User: The target is a plasmid stabilization protein from Thermoprotei.

Target sequence: MGCEIKLGRSAGKFLRKTSKDLAKRIHERLRGLSENPICEEKLKGRLKELCKTRVGSYRIAYQLKPCTIIVIDIGHRERFYEKLRHLLK

Starting nanobody, numbered sequentially along the chain: EVQLVESGGGVVQPGGSLRLSCAASGFTFSDHSMYWYRQAAGIERELIASIANVGFISYVDSVKGRFTISRDNSENTMYLQMNSLRAEDTGLYYCAAAKLLLLPSPRTKFYWGQGTLVTVSS

A model of the two together, with the target as the first chain:
Amino acid sequence: MGCEIKLGRSAGKFLRKTSKDLAKRIHERLRGLSENPICEEKLKGRLKELCKTRVGSYRIAYQLKPCTIIVIDIGHRERFYEKLRHLLK
Amino acid sequence: EVQLVESGGGVVQPGGSLRLSCAASGFTFSDHSMYWYRQAAGIERELIASIANVGFISYVDSVKGRFTISRDNSENTMYLQMNSLRAEDTGLYYCAAAKLLLLPSPRTKFYWGQGTLVTVSS
């Protein structure tokens, strides 16, 4: 029994614009997370309620709720934290 | 008020084709992921095809290569092209919608249509 995955607006926008190959890899990663819904890496400071996972050089920020995973943002590692801080301001 | 209205069901011989439509109103269609479920007699409703609001498409193995899901956001309509139909495809076909959902769960709350009947008989 897998948990549902919801996409925030920023994460959805990323997936629409990215390459088909990267989008497929991200989808497969999220399917795996749906089947084992854990906080793989907890963020710190102002981002403390968010979790992170990785696909290559990209990072996925998500919030873990009872059997719902909310994907907040997806972005390249180099600008991931800057982008997240801006989104959540 | 949210409405999902399926159409295109009917009686067809094995090997035949049908095209189902699901017309949606009462919500922003482009923000919703859309799903086809089917229910055979005596069996729980099963997900058979999905098309996310972001474009991801998936199928269960039993329909891969035979069914094609699509959507037209300008017409607020989702489609299911069903080819090479088999007797086991007989059932009620339901469309379902959920806002910003990539992957559903058994607990997911959907908007549901009333279903359209597909009968595949020799």
């Amino acid at each position: 029994m897998g948990c549902e995955i919801k996409l925030g607006r920023s994460a959805g926008k990323f997936l629409r614009k990215t390459s088909k190959d990267l989008a497929k890899r991200i989808h497969e990663r999220l399917r795996g997370l749906s089947e084992n819904p854990i906080c793989e890496e907890k963020l710190k400071g102002r981002l403390k309620e968010l979790c992170k996972t990785r696909v290559g050089s990209y990072r996925i920020a998500y919030q873990l709720k009872p059997c719902t995973i909310i994907v907040i943002d997806i972005g390249h590692r180099e600008r991931f934290y800057e982008k997240l801080r801006h989104l959540l301001k | 008020e949210v409405q999902l209205v399926e159409s295109g069901g009917g009686v067809v011989q094995p090997g035949g084709s049908l095209r189902l439509s699901c017309a949606a109103s009462g919500f922003t269609f482009s923000d919703h992921s859309m799903y086809w479920y089917r229910q055979a007699a005596g069996i729980e409703r099963e997900l058979i095809a999905s098309i996310a609001n972001v474009g991801f498409i998936s199928y269960v193995d039993s329909v891969k290569g035979r069914f094609t899901i699509s959507r037209d956001n300008s017409e607020n309509t989702m489609y299911l092209q069903m080819n090479s139909l088999r007797a086991e495809d007989t059932g009620l076909y339901y469309c379902a919608a959920a806002k910003l959902l990539l992957l559903p769960s058994p607990r997911t709350k959907f908007y549901w249509g009333q279903g359209t009947l597909v009968t595949v008989s020799s």

Advisor: All structures and binding changes here are computed predictions, unconfirmed by measurement.

User: Binder L101, in CDR3, rests against target E4. Judge the L101->V mutant: does predicted binding drop?

Advisor: No, it is predicted to climb, and this becomes the baseline. V101 keeps the contact with target E4 and adds K6. The shorter side chain may fit better beside this target strand.

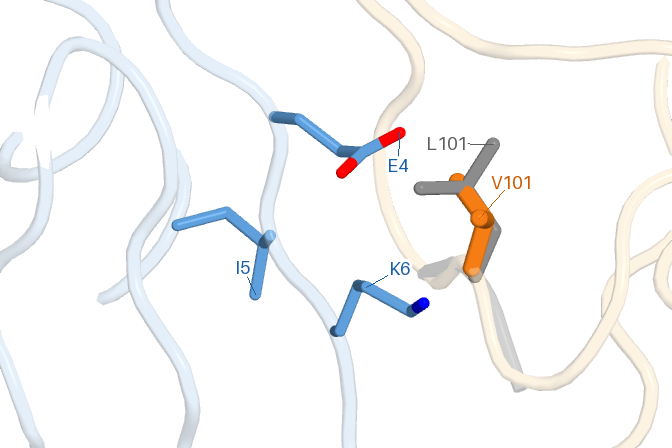
L101->V beside target E4, I5 and K6, with the old side chain gray, the new one orange and target residues blue. Dashes in these pictures mark polar contacts in a single prediction; the discussion ignores those that don't recur across predictions.

User: Binder F56 in CDR2 touches target A23 and H27, and S105 in CDR3 touches target C3 and E4. Does F56->M + S105->W strengthen the modelled hold?

Advisor: No, predicted binding gets far weaker, so the baseline stays. No reliable bound arrangement emerges. Losing an aromatic ring or crowding the target's N-terminus could be responsible, but the two cannot be separated.

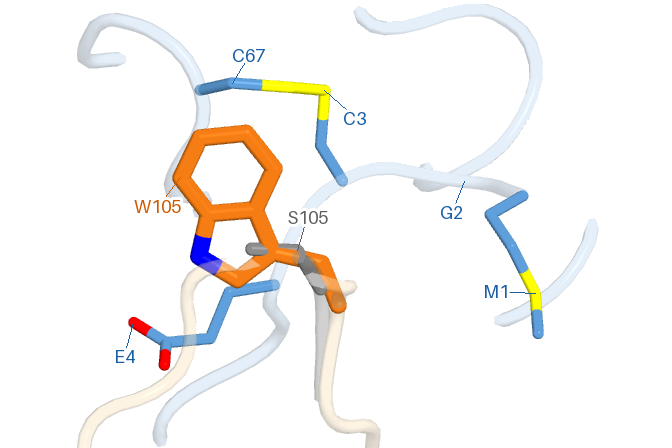
S105->W near target M1, G2, C3, E4 and C67.

User: Binder V54 in CDR2 sits against target L7, G12 and R16, and P106 in CDR3 against target M1. Which direction does predicted binding move with V54->D + P106->M?

Advisor: Steeply downward, and the mutant is set aside. The nanobody cannot be placed with confidence. Burying a charged aspartate beside target L7 is a plausible cost, though the proline replacement may contribute.

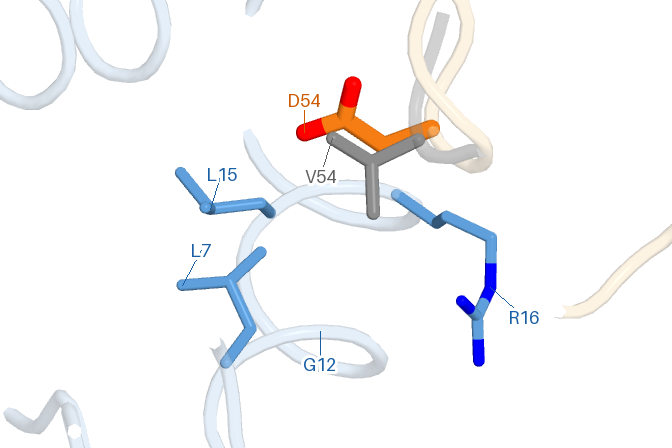
V54->D laid onto the earlier design's pose, with target L7, G12, L15 and R16.

User: In CDR3, L103 makes a backbone hydrogen bond with target I5 and leans on I5 and R31, while binder P104 only grazes target M1, G2 and E4. Judge L103->M + P104->K: does binding drop?

Advisor: Yes, it is predicted to drop sharply, and neither substitution is kept. The complex is too uncertain to read contacts from. Removing the proline might loosen the loop where it pairs with the target.

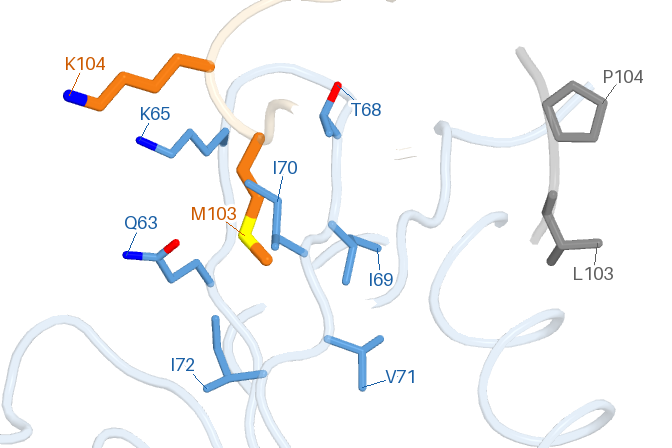
L103->M + P104->K laid onto the earlier design's pose, with target Q63, K65 and T68 through I72.

User: Binder L100 in CDR3 pairs its backbone with target L7, and binder P106 touches target M1. Does L100->I + P106->A strengthen the hold?

Advisor: No, computed binding gets much weaker, so the baseline stands. I100 loses the hydrogen bond and only brushes target I5, K6 and L7, while A106 has no lasting contact. Isoleucine branches close to the backbone and may disturb the pairing, although this mutant alone cannot assign blame.

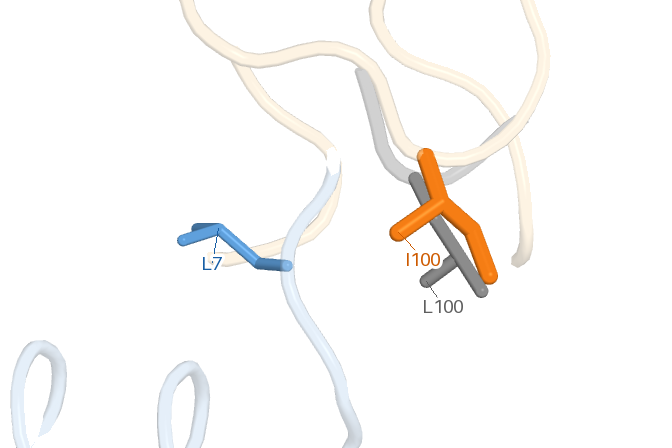
L100->I beside target L7.

User: Binder S30 in CDR1 has no consistent contact, and binder L103 meets target I5 and R31. Which way does binding move with S30->Y + L103->F?

Advisor: Upward in the prediction, and both substitutions enter the baseline. Y30 lies against target R16 and hydrogen bonds to it, and binder N53 gains a backbone hydrogen bond to the same arginine. F103 retains the backbone bond to target I5 and both earlier contacts, adding H27 and L30. Its ring probably fills the space between strand and helix more fully, but either substitution could supply the gain.

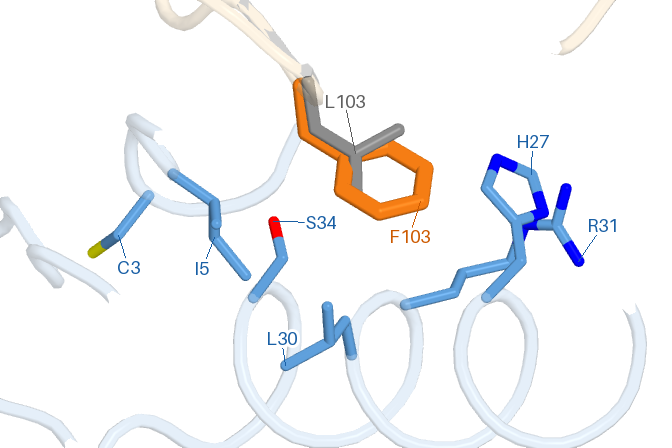
L103->F among target I5, H27, L30 and R31.

User: Binder T108 in CDR3 hydrogen bonds to target E4. Judge T108->H: does binding drop?

Advisor: Yes, the predicted drop is large, so threonine stays. H108 still bonds to target E4 and also presses against it, and binder S105 gains hydrogen bonds to E4. However, S105 leaves target C3, and binder N53 loses its bond to target R16. The larger ring may shift the nanobody, costing more elsewhere than it gains locally.

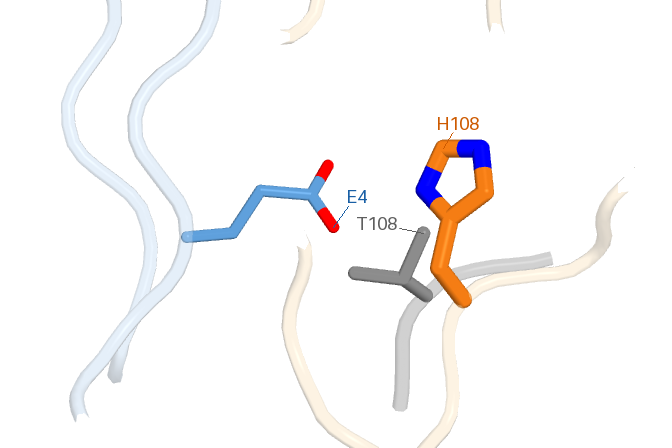
T108->H beside target E4.

User: Binder V54 touches target L7, G12, L15 and R16. L102 in CDR3 pairs its backbone with target I5 and nestles among I5, L7, H27 and L30. Does V54->Y + L102->F tighten the hold?

Advisor: No, modelled binding gets far weaker, and the baseline is unchanged. F102 keeps the same partners, but Y54 retains only target L7 and L15. Binder F56, V101 and S105 lose touch with target A23, E4 and C3, respectively. The added bulk may prop the surfaces apart.

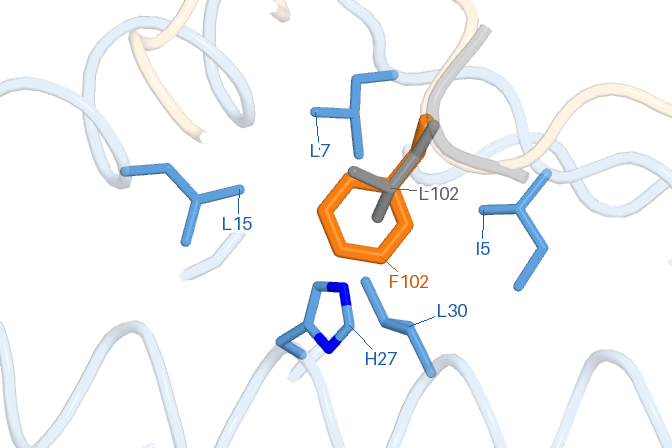
L102->F among target I5, L7, L15, H27 and L30.

User: Binder P106 rests on target M1. Which direction does binding move with P106->A alone?

Advisor: Nowhere much; the prediction stays about flat, and proline is retained. A106 makes no stable contact, so touching target M1 seems dispensable. That points to L100->I as the likely problem in the earlier pair, though the baseline has since changed.

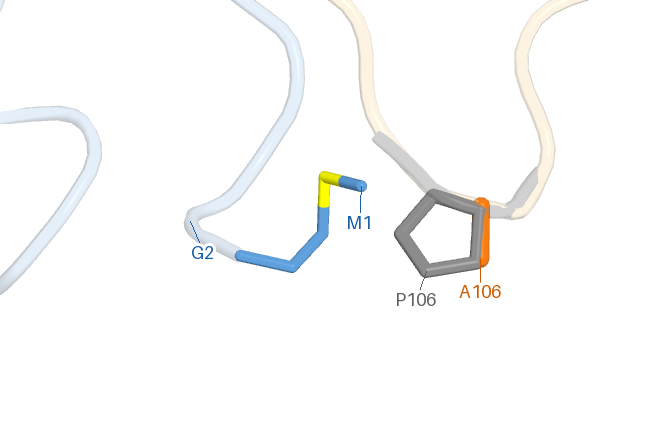
P106->A near target M1 and G2.

User: Binder V101 contacts target E4 and K6. Judge the reversion V101->L: does binding drop?

Advisor: Yes, it is expected to drop, so valine stays. L101 touches target E4 but loses K6. This mirrors the first mutant and supports the idea that a compact side chain fits better here.

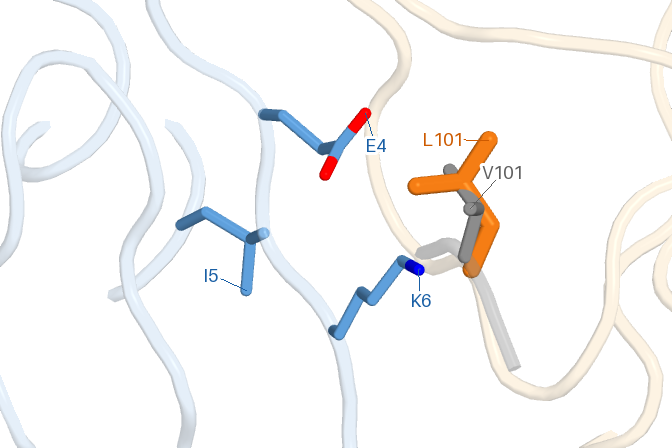
V101->L beside target E4, I5 and K6.

User: Binder F56 covers target A23 and H27, and binder L100 bonds to the backbone of target L7. Does F56->Q + L100->F strengthen the hold?

Advisor: No, predicted binding gets weaker, and both are left behind. F100 preserves the backbone bond, while Q56 reaches only target H27. Polar glutamine may cover this helix less well than phenylalanine, though its effect is not isolated.

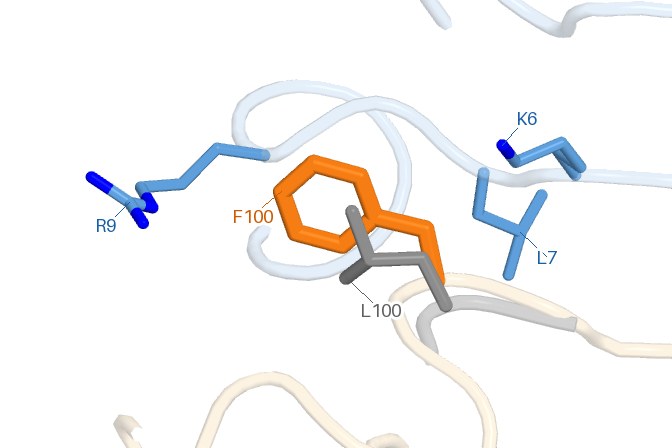
L100->F near target K6, L7 and R9.

User: Binder P104 skims target M1, G2 and E4, and binder S105 lies against target C3 and E4. Which way does binding move with P104->N + S105->G?

Advisor: Far downward, by the prediction, so the baseline holds. There is no dependable complex to inspect. Trading rigid proline for asparagine next to a new glycine may leave CDR3 too flexible to hold its shape.

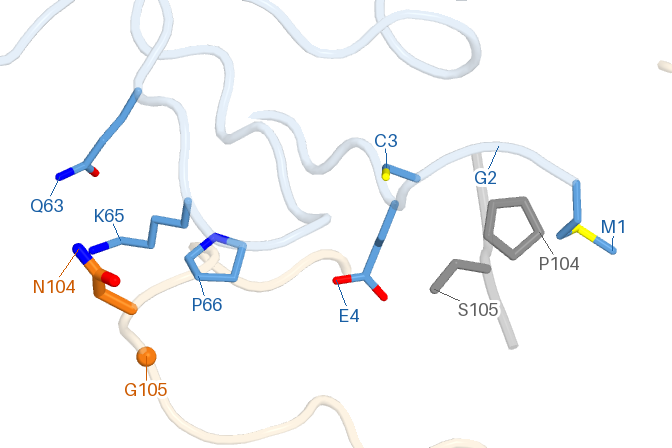
P104->N + S105->G laid onto the earlier design's pose, with target M1 through E4, Q63, K65 and P66.

User: N53 in CDR2 has a backbone hydrogen bond with target R16, and R107 in CDR3 bonds to the backbone of target P66. Judge N53->F + R107->K: does binding drop?

Advisor: No, computed binding climbs, making this the baseline. Both bonds survive, F53 adds contact with target L7, and K107 adds a hydrogen bond to target T68. Extra hydrophobic burial, the new polar contact or both could explain the gain.

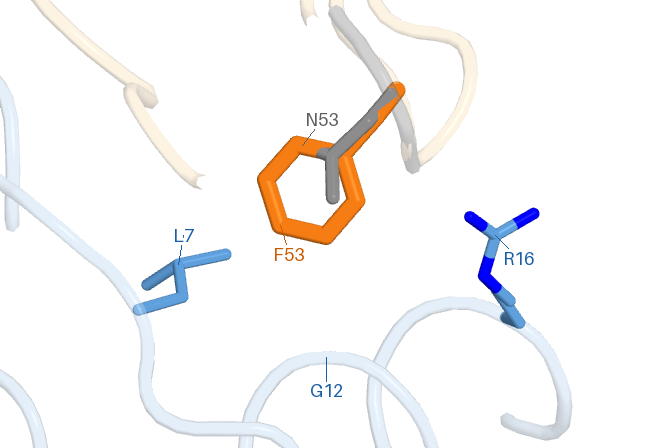
N53->F beside target L7, G12 and R16.

User: Binder F56 touches target A23 and H27, and binder K107 bonds to target P66 and T68. Does F56->V + K107->V strengthen the hold?

Advisor: No, binding is predicted to weaken, and neither is adopted. V56 keeps only target H27, and V107 trades both hydrogen bonds for contact with target E4. Binder F53 gains target G12, while binder V54 loses target L7. Valine may be too short at 56, and its side chain cannot hydrogen bond at 107.

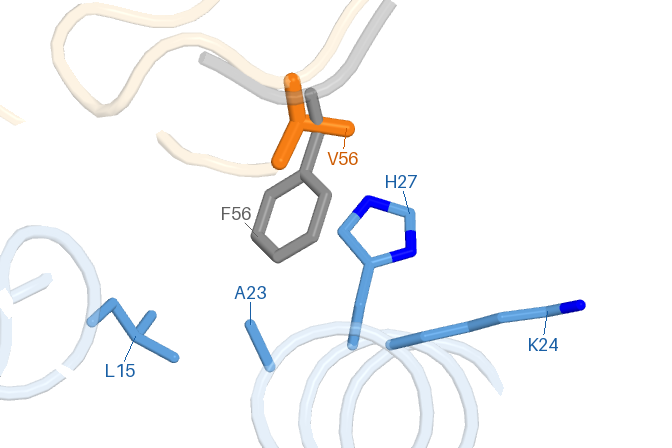
F56->V near target L15, A23, K24 and H27.

User: Binder F53 lies on target L7 and has a backbone bond with target R16. Which direction does binding move with F53->E?

Advisor: Sharply downward in the model, so phenylalanine stays. E53 forms a salt bridge with target R16, but the L7 contact disappears, as do the backbone bonds linking binder positions 53 and 30 to R16. The charge pair apparently cannot repay those losses and the cost of stripping water from glutamate.

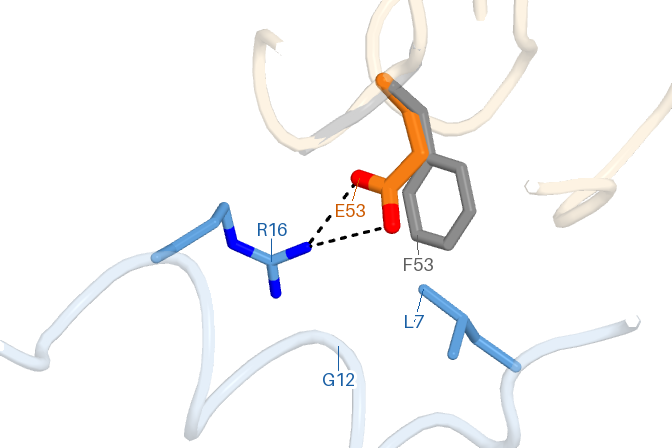
F53->E beside target L7, G12 and R16.

User: Binder L100 pairs with the backbone of target L7, and binder V101 now touches just target K6. Judge L100->M + V101->N: does binding drop?

Advisor: No, predicted binding holds roughly steady, and the baseline is kept. M100 preserves the pairing and also rests on target L7. N101 exchanges target K6 for a hydrogen bond to E4, and binder F53 gains target G12. The gains and losses may simply cancel.

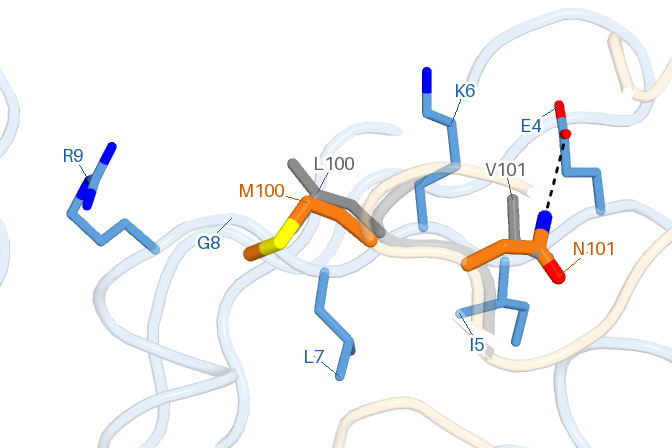
L100->M + V101->N along target E4 through R9.

User: Binder Y30 has a backbone bond with target R16. Binder F103 pairs with target I5 and touches I5, H27, L30 and R31. Does Y30->G + F103->W strengthen the hold?

Advisor: No, modelled binding gets far weaker, and the mutant is dropped. Both backbone bonds persist, but W103 loses target L30. Tryptophan may be too large to seat well, and glycine may loosen CDR1. The contacts alone do not explain so large a fall.

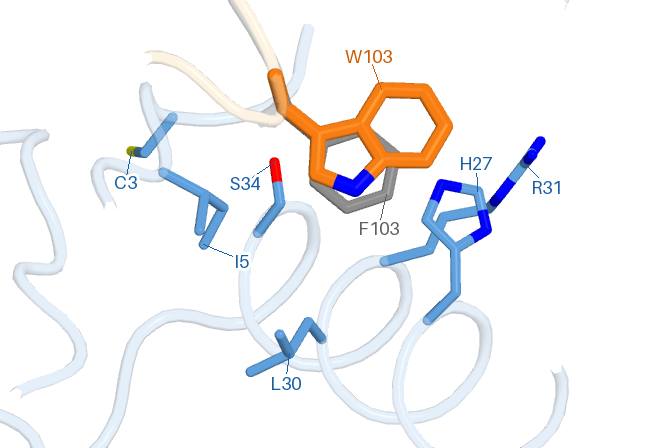
F103->W among target I5, H27, L30 and R31.

User: Which design is best overall, and what does this target want from a binder?

Advisor: The best carries S30->Y + N53->F + L101->V + L103->F + R107->K. It is predicted to bind far better than the start, with a confidently modelled interface.

Final sequence: EVQLVESGGGVVQPGGSLRLSCAASGFTFYDHSMYWYRQAAGIERELIASIAFVGFISYVDSVKGRFTISRDNSENTMYLQMNSLRAEDTGLYYCAAAKLVLFPSPKTKFYWGQGTLVTVSS

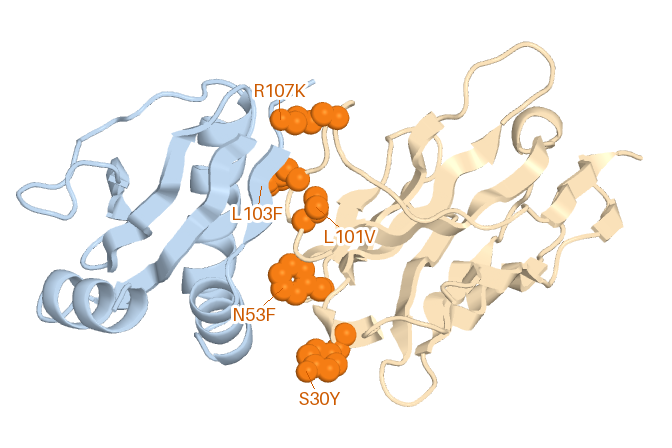
The whole final complex, with the target pale blue, the binder pale orange and side chains that differ from the start as orange spheres.

The predictions favor a CDR3 that pairs backbone to backbone with the target strand, binder 100 with target L7 and binder 102 and 103 with target I5. Leucine or methionine appears to suit binder 100, and valine beats leucine at 101. Binder L102 and F103 fill the space between that strand and the target helix bearing H27 and L30.

In CDR2, they favor hydrophobic coverage: F53 on target L7, compact V54 against target L7, G12, L15 and R16, and aromatic F56 over target A23 and H27. Around this core, binder Y30 hydrogen bonds to target R16, binder K107 to target P66 and T68, and the small binder T108 to target E4. Binder 106 tolerates alanine.

The predictions most clearly disfavor glutamate at binder 53 and histidine at 108, despite the polar contacts they add. With less certainty, because the substitutions came in pairs, they also argue against isoleucine at 100, charge or bulk at 54, losing the ring at 56, side chains larger than L102 and F103, and replacing P104 or S105.